Engineer: What surface does the nanobody cover on this target, the RsbT co-antagonist protein RsbRD N-terminal domain-containing protein from Desulfovibrionales?

The target sequence is: MELQKFLTDNHHAICAQWAEAIIKTYPEEGAKFFSGSSNQFANPVGHTFRNNVERIYKILLSQADVAECSTDLDGILRIRAVQGFAPSVALSFLPALKEIVRRQLEKAYPAEQPDSMLYDWNTRVDRLTMLGFDLYMNCRELLWKQKANQLYSRTHKLLERANLLKDEEVAG

The starting nanobody is: QVQLVESGGGLVQAGGSLRLSCAASGSILFILNMGWYRQAPGKQRELVAAINFDGDIYYADSVKGRFTLSRDNAKNTVYLQMNSLKPEDTAVYYCNVIGPGIYWGQGTQVTVSS

This is the structural model for those sequences.
Amino acid sequence: MELQKFLTDNHHAICAQWAEAIIKTYPEEGAKFFSGSSNQFANPVGHTFRNNVERIYKILLSQADVAECSTDLDGILRIRAVQGFAPSVALSFLPALKEIVRRQLEKAYPAEQPDSMLYDWNTRVDRLTMLGFDLYMNCRELLWKQKANQLYSRTHKLLERANLLKDEEVAG
Amino acid sequence: QVQLVESGGGLVQAGGSLRLSCAASGSILFILNMGWYRQAPGKQRELVAAINFDGDIYYADSVKGRFTLSRDNAKNTVYLQMNSLKPEDTAVYYCNVIGPGIYWGQGTQVTVSS
Repeated sequence: MELQKFLTDNHHAICAQWAEAIIKTYPEEGAKFFSGSSNQFANPVGHTFRNNVERIYKILLSQADVAECSTDLDGILRIRAVQGFAPSVALSFLPALKEIVRRQLEKAYPAEQPDSMLYDWNTRVDRLTMLGFDLYMNCRELLWKQKANQLYSRTHKLLERANLLKDEEVAG
Repeated sequence: QVQLVESGGGLVQAGGSLRLSCAASGSILFILNMGWYRQAPGKQRELVAAINFDGDIYYADSVKGRFTLSRDNAKNTVYLQMNSLKPEDTAVYYCNVIGPGIYWGQGTQVTVSS
């Protein structure tokens, strides 16, 4: 049994389960919405989850550096950062790929020991998870910076009304 | 928190033109789609046109060739140029922005008289 052939032959099933791992982190109503309409213009969040994991999976199957996943992974993680997920929840779908693949191998080949076959694959997924952490933190830092700028602008206006600011002007 | 400001509706004769605009402001770090829905009296709200992050544009079949959606990324604004207007285009037009959440404008009335 060749792992590369298995991963290629089963990519639709694996990617469907991988997108579902993202959607399952949402409350029931959100999960139903993102599982709904296939029209990307009516349900772009669900479309992004499904489409981007497909593209990431193809890169993982290639010999390319996992850094090539950055654009597609960032598209997912920006959504989750703005939605305010804790990092462990927002990133949980990345290590979940290891379990998804392991379960698919165990189902297809119950007599084999899949862990030894998966070492290099799991190492690639771990590198992807570390990339995801970096991208998620960048998204959170940008959001924090935006909130800090909004607070600064509001506080500056309040202090101007109270005549408590020095002569310096701050663009809001 | 995304705020939407719509403009450009009004009364026009059949065959005429209108241009709708919708400016998005606020926490707009990530916008997946911007576009327009419409709702005629007694009908359900329908998607008219939308542009995604990649610049792909969708048009409903009923407006293809007559309506043109465009976007100014610097202003986070979409425009809907509506030409060859028909009485059946009469509706309230809603700006829609989709990102982490779904945001709607207050609606602008378009009335096409025969």

Analyst: It covers a loop, N39 to A42, and helical surface that includes P44, V45 and the stretch from R78 to Q83. All structures and binding effects here are computed, not measured. Numbering runs sequentially along each chain, not by an antibody scheme. The starting design, our first reference, has no reliably predicted binding mode.

Engineer: What does L32T do in the binder's CDR1?

Analyst: Predicted binding is weaker. Threonine is smaller and more polar than leucine, but neither design is placed reliably, so no contact explains the loss.

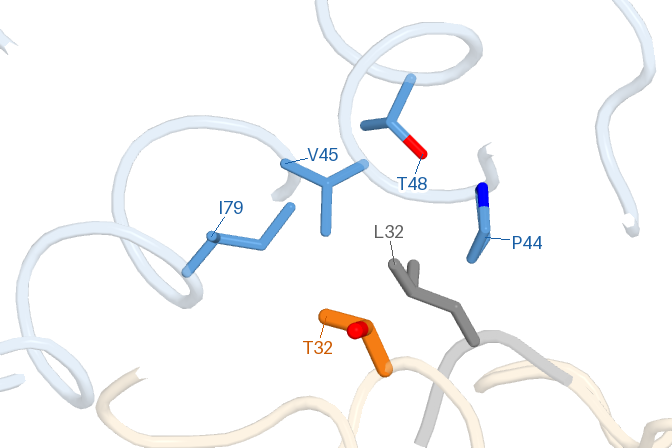
L32T near target P44, V45, T48 and I79, with the old side chain gray, the new one orange and target residues blue. Here and below, any dashes link polar atoms that lie close in one sampled model; the discussion ignores those that don't recur across predictions.

Engineer: And an aromatic ring there, L32Y?

Analyst: That is also predicted to be damaging. The extra bulk leaves the binder's position just as uncertain.

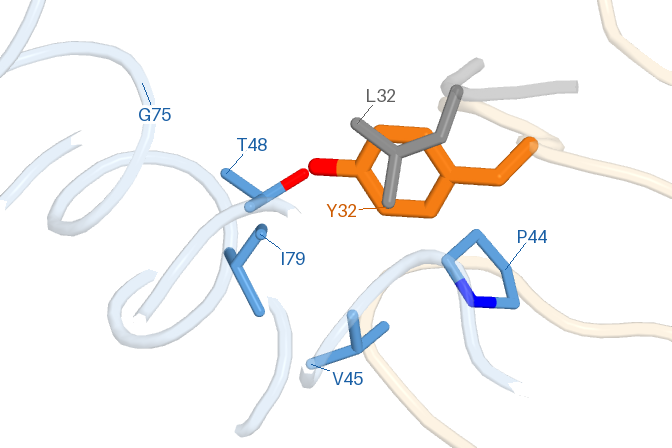
L32Y with target P44, V45, T48, G75 and I79.

Engineer: What about L32I?

Analyst: The predicted effect is negative, again without a dependable pose. Isoleucine keeps leucine's size and hydrophobicity but branches nearer the backbone, so shape may matter. L32 stays.

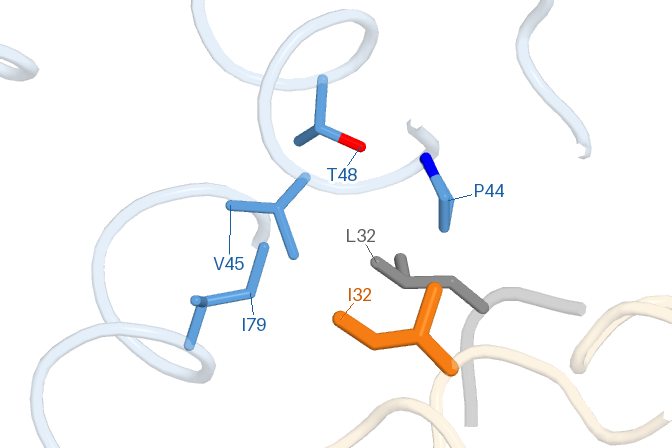
L32I with target P44, V45, T48 and I79.

Engineer: How does F30Y fare, also in CDR1?

Analyst: It is predicted to be advantageous and becomes the reference. Where F30 has no trustworthy placement, Y30 rests against target R78 and I79. Its hydroxyl may suit a partly polar surface, though no hydrogen bond appears.

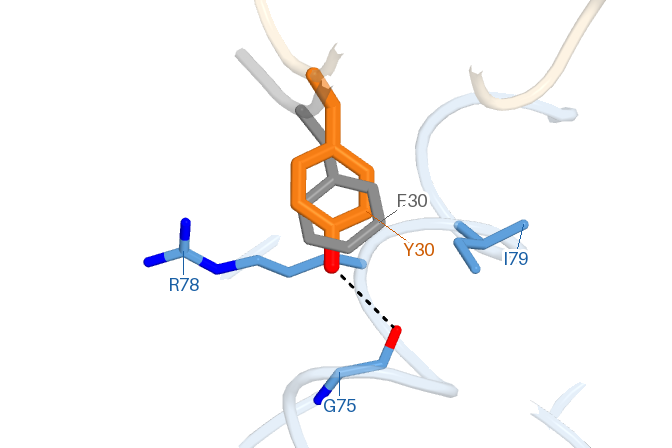
F30Y with target G75, R78 and I79.

Engineer: What happens with N33S in the same loop?

Analyst: Predicted binding is much stronger, and the edit is carried forward. Serine keeps asparagine's hydrogen bond to the target's F41 backbone and adds packing against P44. Elsewhere, binder L29 gains contact with target V82, and binder I98 with target A42. The shorter side chain probably lets the surfaces sit closer.

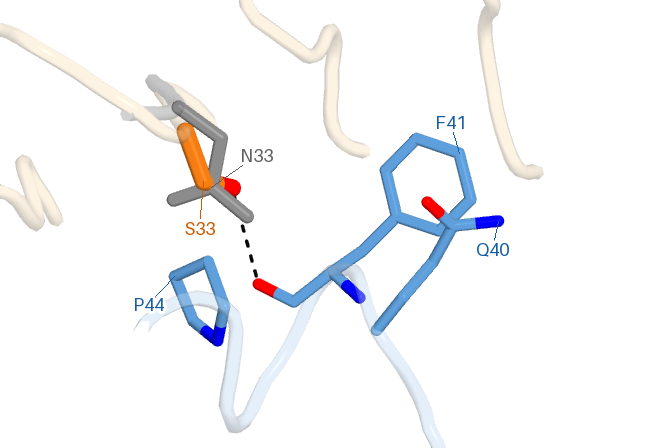
N33S with target Q40, F41 and P44.

Engineer: What does I51M do in CDR2?

Analyst: It is predicted to be tolerated, with no real gain, so I51 stays. Both hydrophobic side chains only graze target F41.

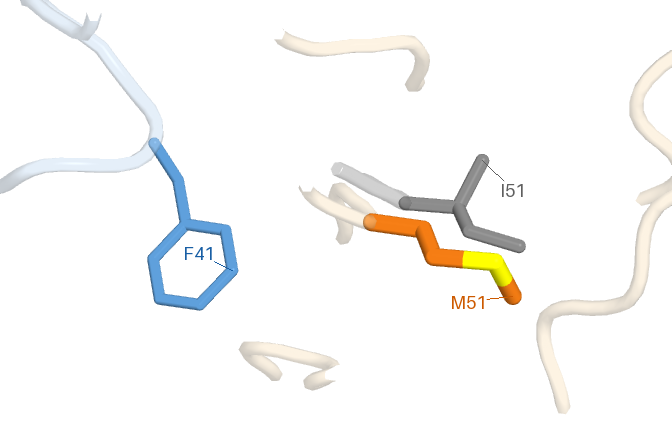
I51M with target F41.

Engineer: And S27N in CDR1?

Analyst: The predicted effect is neutral, and the reference keeps S27. Serine hydrogen-bonds to target Q150 and asparagine to Q146, apparently an even trade between glutamines.

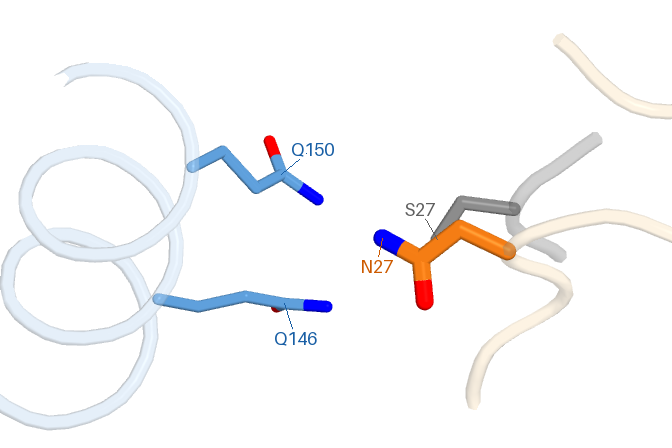
S27N with target Q146 and Q150.

Engineer: What about Y58H in CDR2?

Analyst: This variant is predicted to be severely damaging. Y58 lies against target F41, whereas with histidine the binder has no dependable pose. The smaller, more polar ring is probably a poorer partner for phenylalanine.

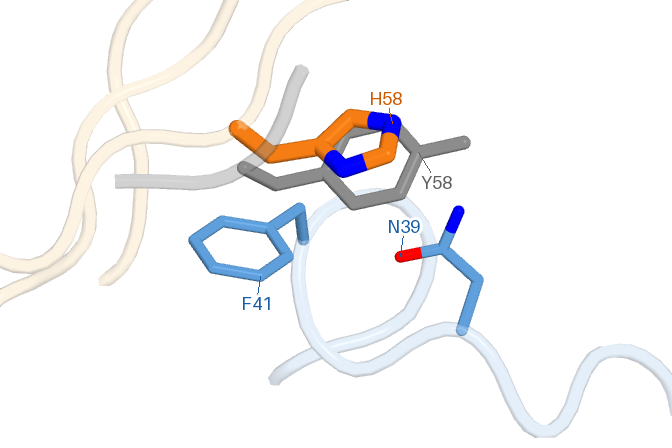
Y58H with target N39 and F41.

Engineer: How does G101L fare in CDR3?

Analyst: The predicted effect is strongly positive, making this the new reference. Glycine makes no lasting contact, while leucine packs against target V82, and binder L29 loses its packing there. Leucine at 101 seems better placed to cover this hydrophobic valine.

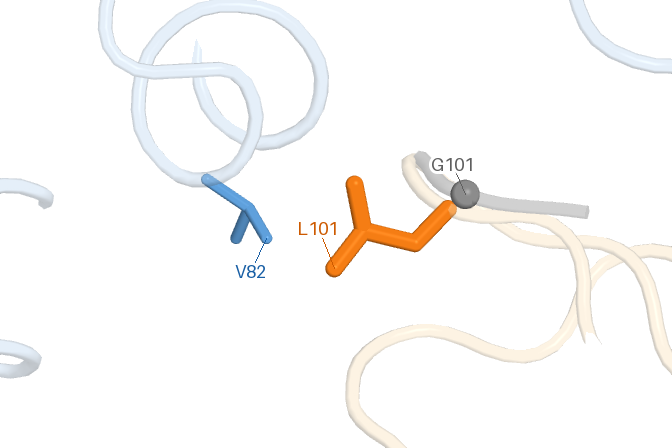
G101L with target V82.

Engineer: What does L29I do in CDR1?

Analyst: Predicted binding is weaker, so L29 stays. Leucine brushes target V82, L143 and Q146, while isoleucine presses against V82 alone. The contacts don't readily explain the loss, but firmer local packing need not improve the whole design.

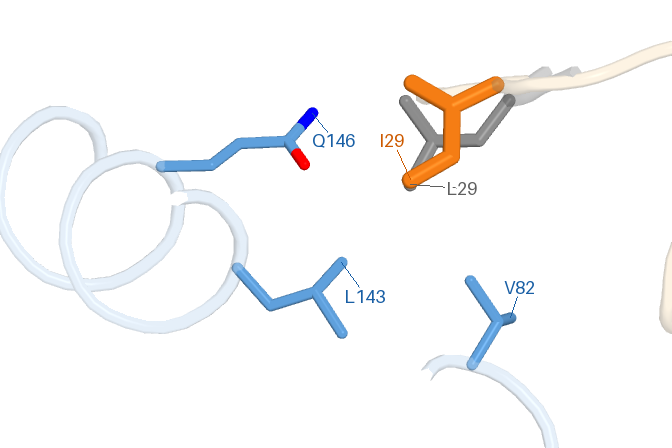
L29I with target V82, L143 and Q146.

Engineer: And A50I in CDR2?

Analyst: It is predicted to be highly damaging. The alanine sits against target F41, and with isoleucine the complex becomes uncertain. A branched side chain probably crowds the space that F41 occupies.

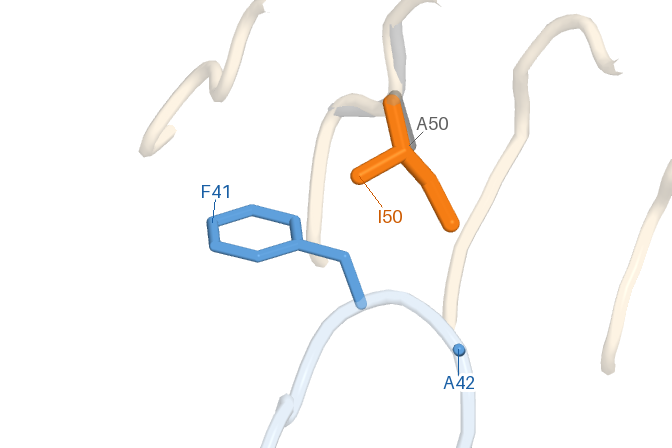
A50I laid onto the reference pose, with target F41 and A42.

Engineer: Back in CDR1, what about Y30A?

Analyst: Predicted binding is far weaker. In the current reference, Y30 packs against target R78 and V82, whereas alanine hardly reaches R78. The ring's broad surface appears to matter.

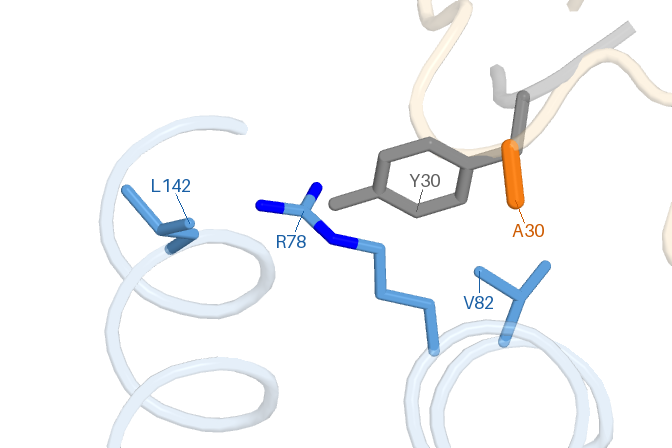
Y30A with target R78, V82 and L142.

Engineer: And a charge there, Y30D?

Analyst: The predicted effect is negative, though less so than with alanine. Aspartate forms a salt bridge with target R78 but gives up the ring's packing on R78 and V82. Pairing the charges seems to repay only part of that loss, and Y30 stays.

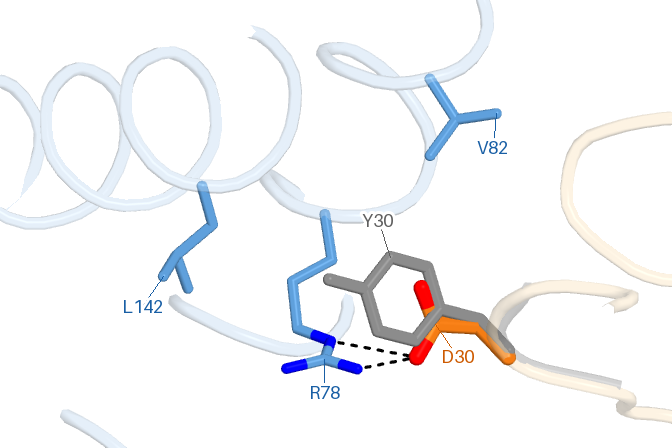
Y30D with target R78, V82 and L142.

Engineer: What does P100L do in CDR3?

Analyst: It is predicted to be very damaging. Proline nestles against target I79 and V82, and its backbone hydrogen-bonds to Q83. With leucine, no reliable pose remains. Hydrophobicity alone seems insufficient, perhaps because proline's compact ring both fits the site and stiffens the loop.

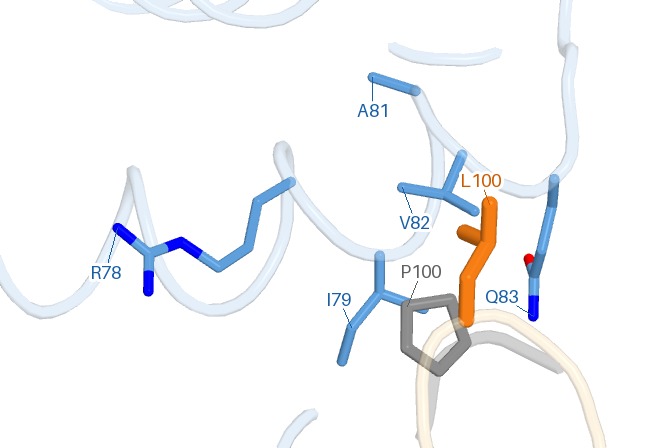
P100L laid onto the reference pose, with target R78, I79, A81, V82 and Q83.

Engineer: How about P100E?

Analyst: Predicted binding is much weaker here too, and the binder's placement is again uncertain. Glutamate removes the same backbone restraint and would bring a charge to the hydrophobic I79 and V82. P100 stays.

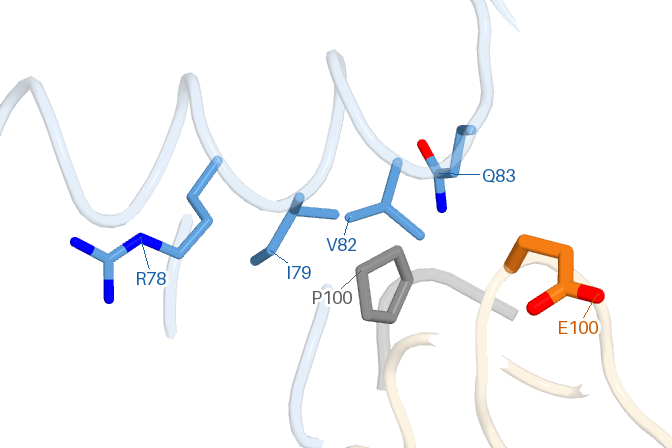
P100E with target R78, I79, V82 and Q83.

Engineer: What happens with I51D in CDR2?

Analyst: The variant is predicted to be damaging and is dropped. Isoleucine's light touch on target F41 disappears, which seems little to lose. This position usually points into a nanobody's core, so a charge may unsettle CDR2 where hydrophobic methionine does not.

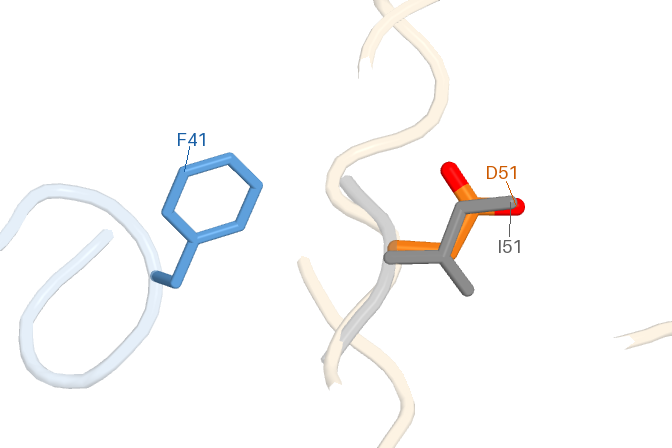
I51D with target F41.

Engineer: And S33E in CDR1?

Analyst: The predicted effect is strongly negative, so S33 stays. Serine hydrogen-bonds to the target's F41 backbone and packs against P44, while glutamate yields no credible pose. Together with serine's advantage over asparagine, this suggests a tight site with no room for a long, charged side chain.

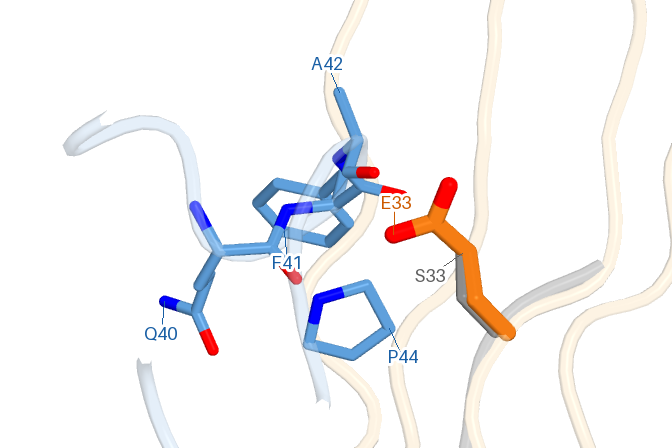
S33E laid onto the reference pose, with target Q40, F41, A42 and P44.

Engineer: Which design is best overall?

Analyst: It is F30Y/N33S/G101L, with far stronger predicted binding than the start and a confidently modelled interface.

Its sequence is: QVQLVESGGGLVQAGGSLRLSCAASGSILYILSMGWYRQAPGKQRELVAAINFDGDIYYADSVKGRFTLSRDNAKNTVYLQMNSLKPEDTAVYYCNVIGPLIYWGQGTQVTVSS

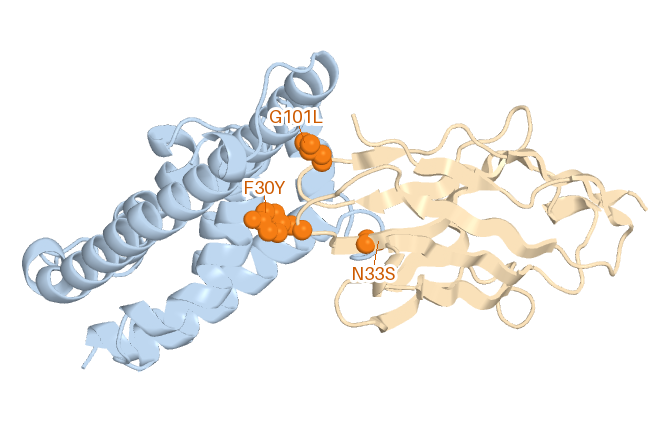
The final complex, with the target pale blue, the binder pale orange and the side chains that differ from the start as orange spheres.

Engineer: What does this target want from a binder?

Analyst: The predictions favor a close fit around two patches. At the first, target F41 is surrounded by binder A50, N52, D56 and Y58, with N52 also hydrogen-bonding to target Q40. Position 50 does better small, and 58 with tyrosine's large ring. Binder 33 suits a small polar residue that bonds to the F41 backbone while fitting against P44. Alongside, binder L32 covers target P44 and V45, and binder I98 covers A42 and P44.

At the second patch, target R78 to Q83, the predictions favor tyrosine at binder 30, proline at 100 and leucine at 101, all packing against V82. Binder 27 accepts serine or asparagine, and 51 isoleucine or methionine. The changes to avoid are added bulk at 33 or 50, charge at 33, 51 or 100, replacing P100 or the leucines at 29 and 32, and giving up the tyrosine at 58 or at 30, even when 30 gains a salt bridge.